Mutating a minibinder against a bacterial HEPN domain protein

The target is a HEPN domain-containing protein from bacteria.

Target sequence: MQAEMLELAKYRIGKAKECLADAIDAFEENRLSNSINRSYYAMFHATRALLAPESFDSKKHSSILGYFNQHYIASKKIDACYYQMIANAFRVRNKTDYDDFYIVSKAEAQQQLDNAQAFVGFIDDFIADMRYYK

Starting binder sequence: SIMELIYRVIESNLSEEDKAVLRRAVARLDEEGKPLSPEAFEVIDRNLARLQAAVLDELRREGVEEEYKDLVVNPDQAAVNILEAVDYVDRLQ

Co-folded model of the target and the binder:
């Protein structure tokens, strides 16, 4: 793994953790839609961090999720439950942004935050383990 | 790859009108961009169960359903697979 790609991965994990902090702050202030948005982006940036050693990036969320799906989930390197977390977050985030009648519950926002914390933590550890075996 | 098979089954089972809606939605998704349009949500929702079934049927025909059904059966994952399929096939062109 190239040193430049490891530094990019660390930077993107840092962005993921910033998004987590923002999601927590928004949740505590009862800004539930914002908390859900930040929870999704925490998972998205962690995914981008994972893909940095692959030299893959895109601004299209579908391309990022597709690469993760194909190269980590379908290959069974990462359990499908993590893909299901970010896929659920993607759909919920989209509903909160476009469905005027979609009501965000505090329980749903809490679930997304818990998922984001687990997802980012898992990816951070997964990237760290790749470094040790290289 | 199995995801290539899944994406091709999905894409081949969508109408050209529905694919056009999804292509526009995929082209607008970015880190700072707007999420899916309500029209794209509607396309996904009305096709979801049928596309899921089509993919499971194909995995069955290939003899790999038990190995890979976990990529398809979750509704959230299945919905995002639809977007990925449209994006993936466009990238091949």

All structures and binding outcomes here are computed predictions, and none has been measured in an experiment.

With the starting binder as the reference, what does Tyr7→Asn + Glu84→Asn do?

Result: The predicted effect is negative. Glu84 lies against target Leu65 and Gly66 and hydrogen-bonds to target Asn69, Tyr83 and the Gly66 backbone. The shorter Asn keeps only the packing on Gly66. Tyr7 merely grazes the target, so position 84 is the likelier cause, though it is not tested alone.

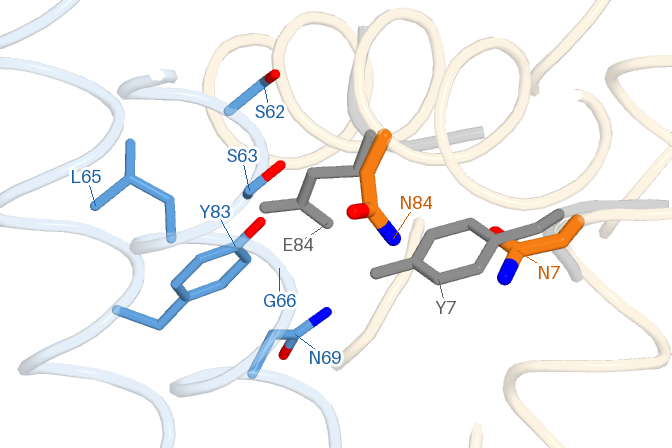
Glu84→Asn and Tyr7→Asn, with old side chains gray, new ones orange and target residues, including Gly66, Asn69 and Tyr83, blue. Dashes in these pictures mark polar contacts in a single prediction; the text goes by what most predictions agree on, which may be fewer bonds.

How does Val26→Ala + Asp70→Lys + Val80→Arg fare?

Result: It is predicted to be very damaging, and the binder cannot be placed reliably. Val80 normally sits among target Leu65, Ala87 and Phe90, a nonpolar patch that probably resists a long, charged Arg. Trimming Val26, beside target Lys60 and Ser62, or reversing the charge of peripheral Asp70 may contribute.

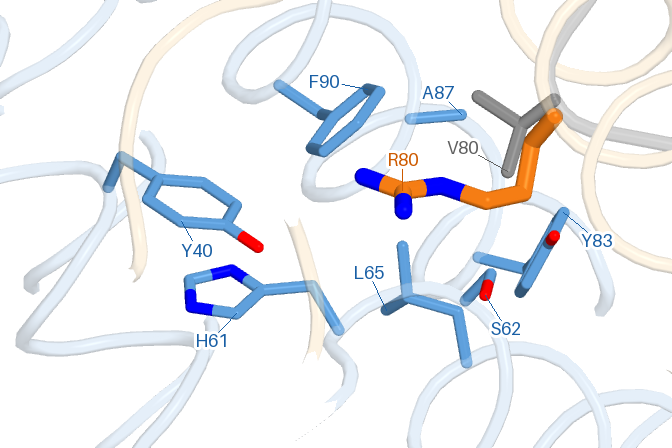
Val80→Arg, laid onto the earlier design's pose, near target Leu65, Ala87 and Phe90.

What comes of Ser1→Asp + Ser37→Ile + Gln77→Met?

Result: This variant is predicted to strengthen binding and becomes the reference. Met77 stays against target Tyr83 and Gln84 but gives up a hydrogen bond to the latter, while Asp1 and Ile37 make no lasting contact. Binder Pro75 and Asn81 gain hydrogen bonds to target Arg91 and Tyr83, respectively. No single mutation can take the credit.

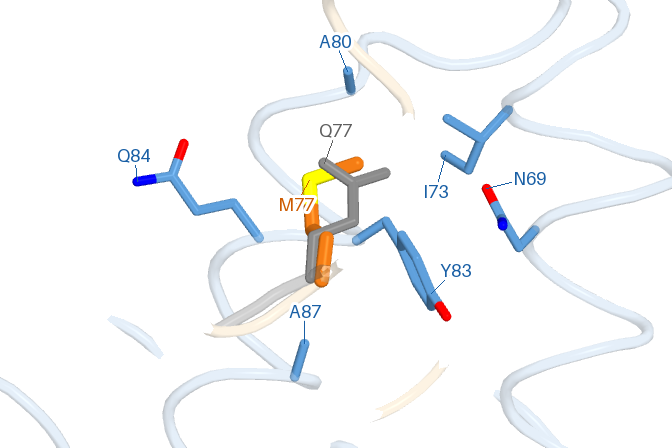
Gln77→Met beside target Tyr83 and Gln84.

What happens with Gly33→Phe?

Result: The predicted effect is strongly negative. This loop residue keeps its backbone hydrogen bond to target Arg93, and the new ring meets target Tyr41, which binder Glu32 no longer touches. The loop may depend on glycine's small size or backbone freedom.

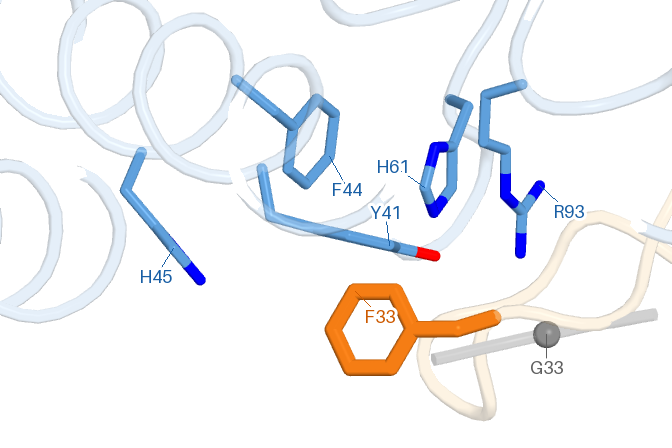
Gly33→Phe near target Tyr41, His61 and Arg93.

How does Glu31→Gln + Val80→Ile compare with the reference?

Result: It is predicted to be tolerated, with no advantage, and is not kept. Ile80 adds target Tyr83 and Phe90 to valine's contacts, but binder Leu29 loses its own contact with Phe90, so gains and losses may cancel. Position 31 only brushes the target either way.

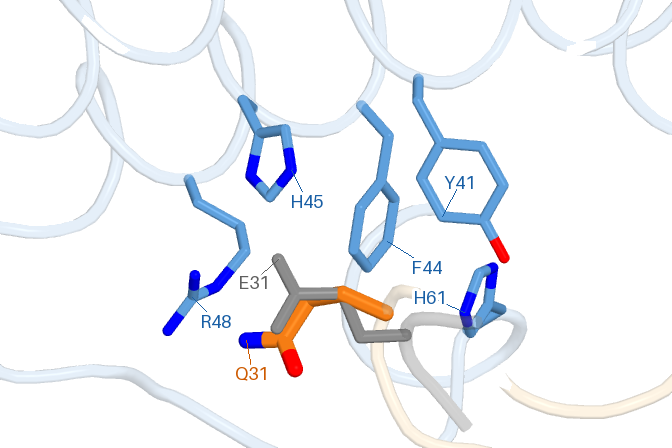
Glu31→Gln near target Tyr41, Arg48 and His61.

What does Val26→Ile do?

Result: It is predicted to weaken binding. Both side chains, in the binder's second helix, rest against target Lys60, and the variant even gains hydrogen bonds elsewhere. The contacts do not explain the decline.

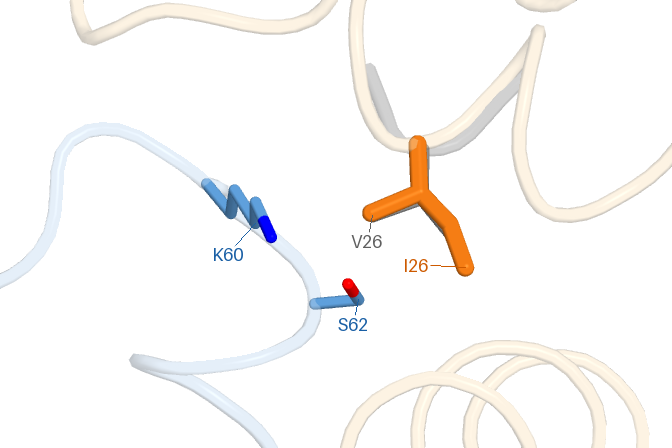
Val26→Ile beside target Lys60 and Ser62.

What about Val26→Leu + Phe41→Glu?

Result: The predicted effect is neutral, and the reference stays. Leu26 loses the contact with target Lys60. Position 41, in the third helix, exchanges packing on target Asn94 and Tyr98 for a salt bridge to target Arg91, which may compensate.

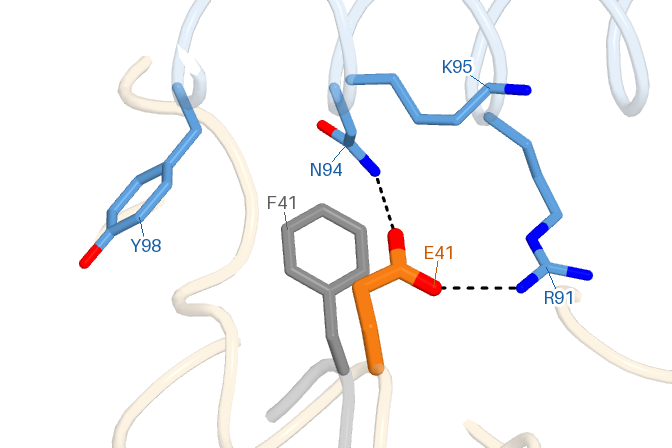
Phe41→Glu with target Arg91, Asn94 and Tyr98.

How does Ala79→Glu fare?

Result: The mutation is predicted to be damaging. Glu79, in the fifth helix, adds a salt bridge to target Arg91, which alanine simply touches. However, binder Pro75 loses its hydrogen bond to that arginine and binder Asp76 stops packing on it. The new charge pair may displace more useful contacts.

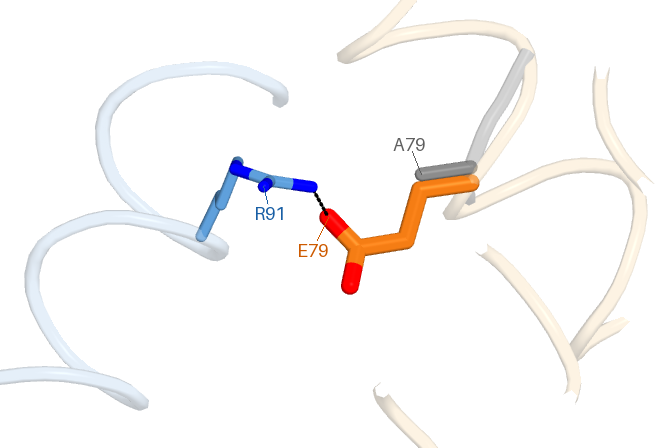
Ala79→Glu beside target Arg91.

What is the effect of Glu31→Gln + Met77→Leu?

Result: The pair is predicted to weaken binding greatly. Leu77 still meets target Tyr83 and Gln84, but binder Asn74 loses its contact with target Gln84, and binder Asn81 its hydrogen bond to target Asn69. Gln31 is tolerated alongside Ile80, which points toward Leu77 without isolating it.

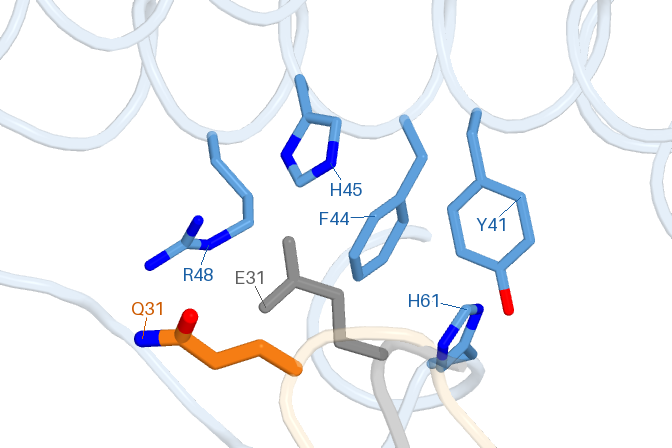
Glu31→Gln with target Tyr41, Phe44, Arg48 and His61.

What follows from Glu67→Met + Arg91→Pro in the binder?

Result: The predicted effect is negative. Position 67 hydrogen-bonds to target Lys76 through its backbone, so that bond survives. The binder's Arg91 hardly reaches the target, but proline lacks a backbone NH and may disturb the end of the fifth helix.

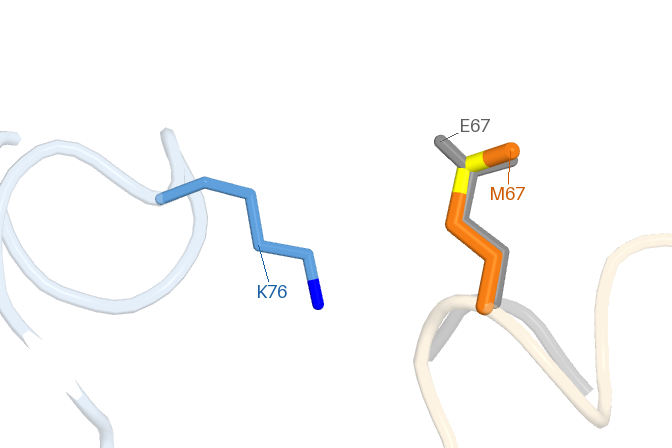
Glu67→Met beside target Lys76.

How does Glu31→His + Ala79→Tyr compare?

Result: Predicted binding is about unchanged, and the variant is not kept. His31 has no stable partner, while Tyr79 reaches target Phe90 as well as Arg91. That gain may be offset as binder Asp45, Pro75 and Asp76 each lose an interaction with the same arginine.

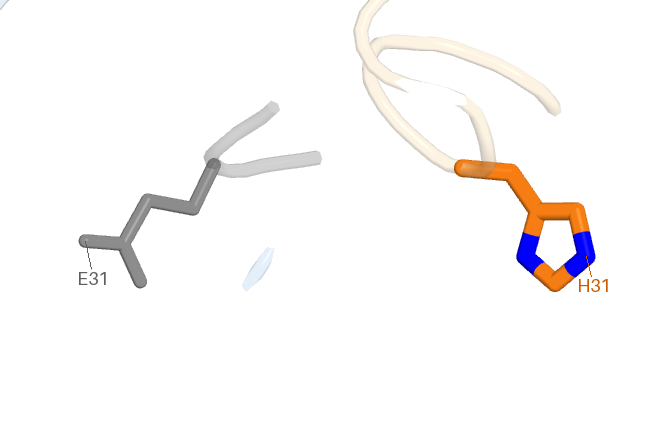
Glu31→His, with the old binder laid onto the new pose and no target residue close enough to draw.

What does Asp30→Glu + Gly33→Phe + Met77→Val do?

Result: It is predicted to be very damaging. Glu30 gains a backbone hydrogen bond to target His61 and Val77 keeps methionine's partners, but position 33 loses its bond to target Arg93. Gly33→Phe is strongly unfavorable alone and could account for the outcome.

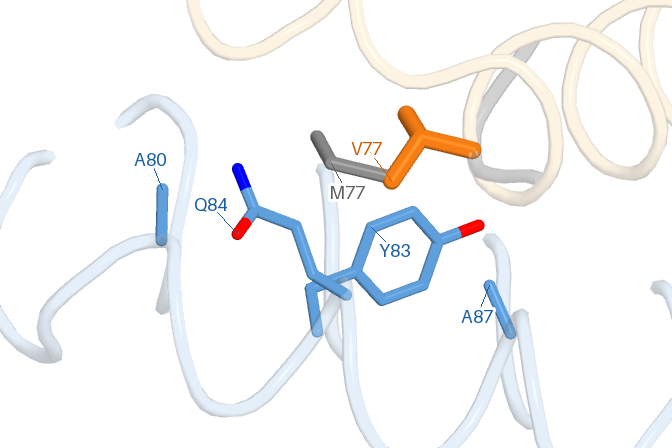
Met77→Val beside target Tyr83 and Gln84.

What happens with Met77→Asn alone?

Result: The predicted effect is strongly negative. Asn77 keeps contact with target Tyr83 but no longer lies against target Gln84. That modest change does not clearly explain so large a drop.

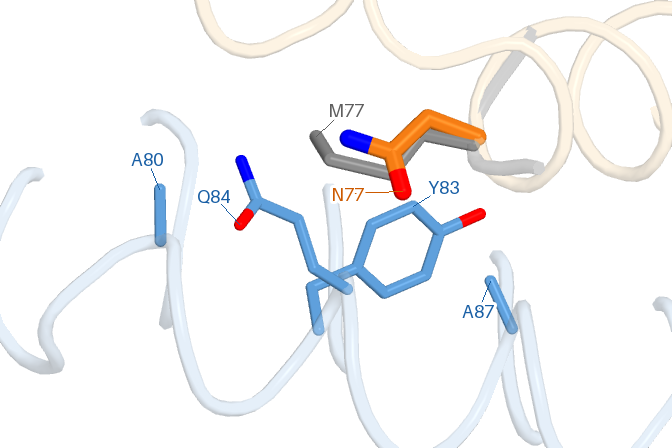
Met77→Asn near target Ala80, Tyr83 and Gln84.

How does Asp30→Tyr + Glu31→Met + Phe41→Ile compare?

Result: It is predicted to weaken binding greatly, with no dependable placement, and is not kept. It removes two acidic loop residues near target Lys59 and a ring that rests on target Asn94 and Tyr98. Other changes at positions 31 and 41 appear in tolerated variants, so Tyr30 or the combination may be responsible.

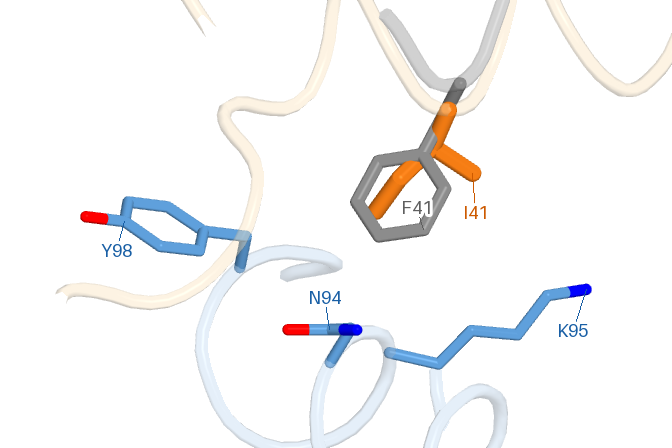
Phe41→Ile near target Asn94, Lys95 and Tyr98.

How does Glu67→Arg + Met77→Ser fare?

Result: The pair is predicted to be advantageous and becomes the reference. Arg67 keeps the backbone bond to target Lys76 and now packs against it, as does binder Tyr68. Binder Leu36 regains contact with target Phe90. Ser77 touches only target Tyr83, just as Asn77 does, so contact from this position to target Gln84 seems dispensable. Either mutation could supply the gain.

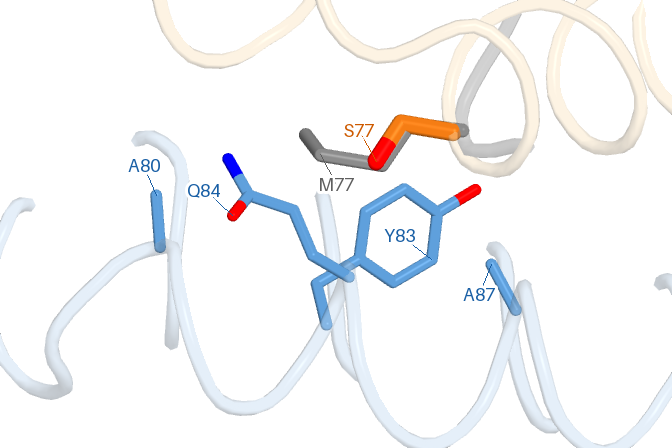
Met77→Ser near target Ala80, Tyr83 and Gln84.

What does Leu29→Gln do?

Result: It is predicted to strengthen binding and is carried forward as the reference. In the loop, Leu29 only skims target Lys59. Gln29 settles against target Lys60 and His61 and hydrogen-bonds to target Ser62 and to the backbone of His61 and Ser62. An amide can both donate and accept hydrogen bonds, which probably suits this polar stretch. Binder Glu32 and Gly33 also gain backbone bonds to the target.

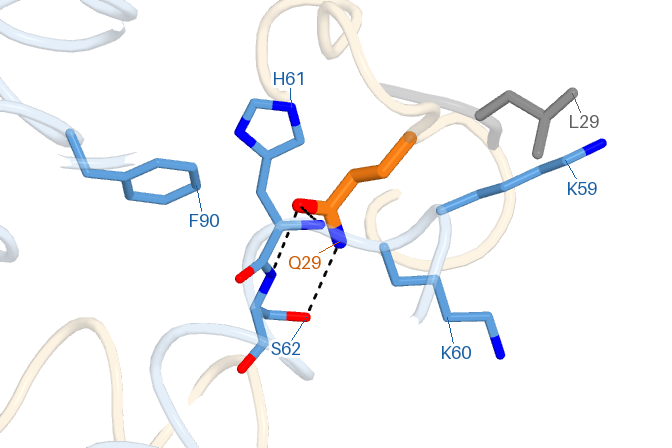
Leu29→Gln beside target Lys60, His61 and Ser62.

What comes of Met3→Phe + Asp87→Glu?

Result: The predicted effect is strongly negative. Phe3 keeps target Asn69, Gln70 and Ala74 as partners, and Glu87 keeps the salt bridge to target Lys60. Binder Asp1 loses a hold on target Gln70 that it has in the reference. The larger side chains may fit less well, but the contacts explain little of the drop.

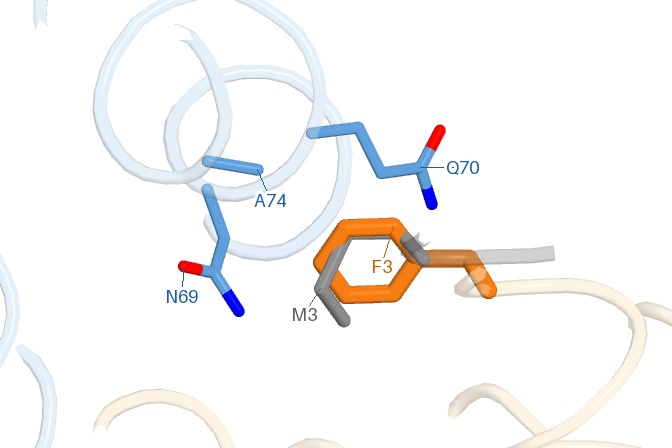
Met3→Phe with target Asn69, Gln70 and Ala74.

How does Val80→Trp compare?

Result: It is predicted to weaken binding. The large ring keeps target Leu65 and Ala87 and spreads to His61, Ser62 and Phe90, while binder Leu83 loses those last two partners. Since Ile is tolerated here in a paired variant, the site seems to accept a little extra bulk, whereas Trp may crowd out a neighbor.

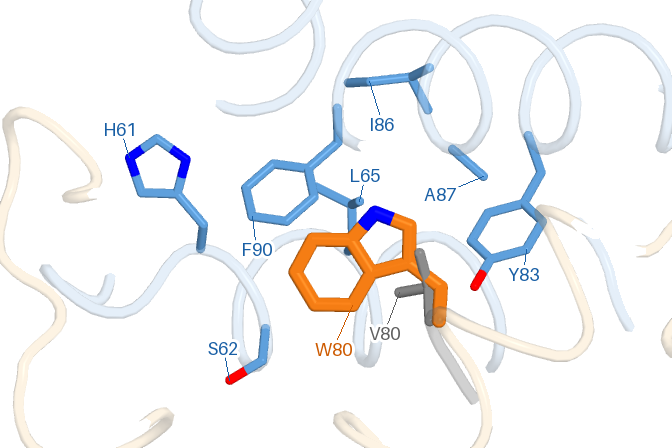
Val80→Trp among target His61, Ser62, Leu65, Ala87 and Phe90.

What is the effect of Leu36→Val + Tyr68→Ile?

Result: It is predicted to be very damaging, leaving no trustworthy model of the complex. In the reference, Leu36 rests on target Phe90 and Asn94, and Tyr68 on target Lys76. The shorter, beta-branched replacements may fail to reach these partners, though their effects cannot be separated.

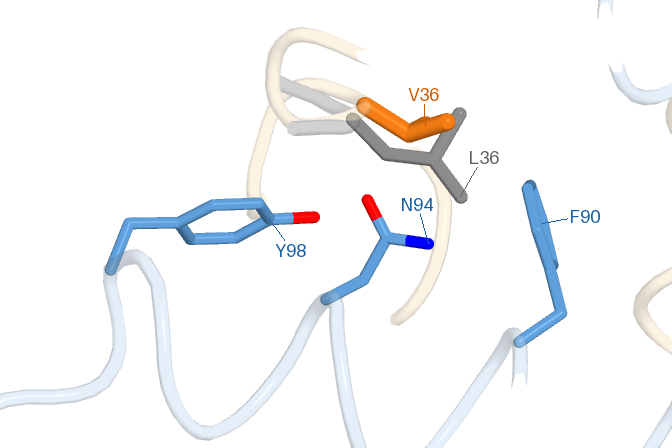
Leu36→Val near target Phe90, Asn94 and Tyr98.

The best design carries Ser1→Asp + Leu29→Gln + Ser37→Ile + Glu67→Arg + Gln77→Ser and is predicted to bind far better than the start.

Final sequence: DIMELIYRVIESNLSEEDKAVLRRAVARQDEEGKPLIPEAFEVIDRNLARLQAAVLDELRREGVEERYKDLVVNPDSAAVNILEAVDYVDRLQ

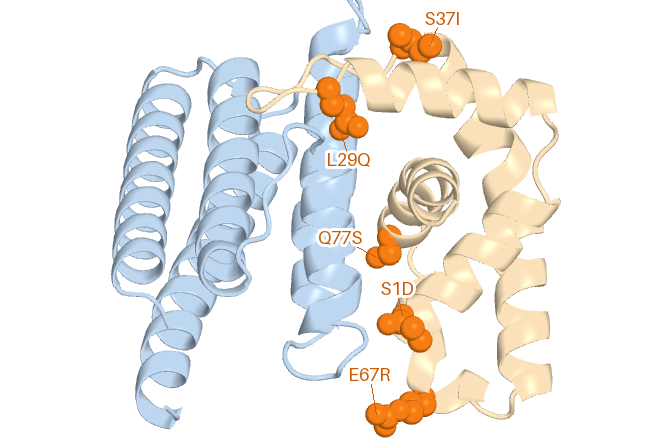
The final complex, with the target pale blue, the binder pale orange and side chains that differ from the start as orange spheres.

What does this target want from a binder?

The predictions favor a loop with a hydrogen-bonding Gln29 against target Lys60 to Ser62, Gly at 33, and Leu36 on target Phe90 and Asn94. Along the binder's fifth helix, they favor Val or Ile at 80, a Glu84 able to hydrogen-bond, and Asp76 and Asp87 paired with target Arg91 and Lys60. Position 77 follows no simple size or polarity rule: Met and Ser appear in improved variants, while Asn is strongly disfavored.

The predictions argue against Phe at 33, Ile at 26, Glu at 79, and Trp or probably Arg at 80. Added contacts alone are a poor guide, since a new side chain can gain them at its neighbors' expense.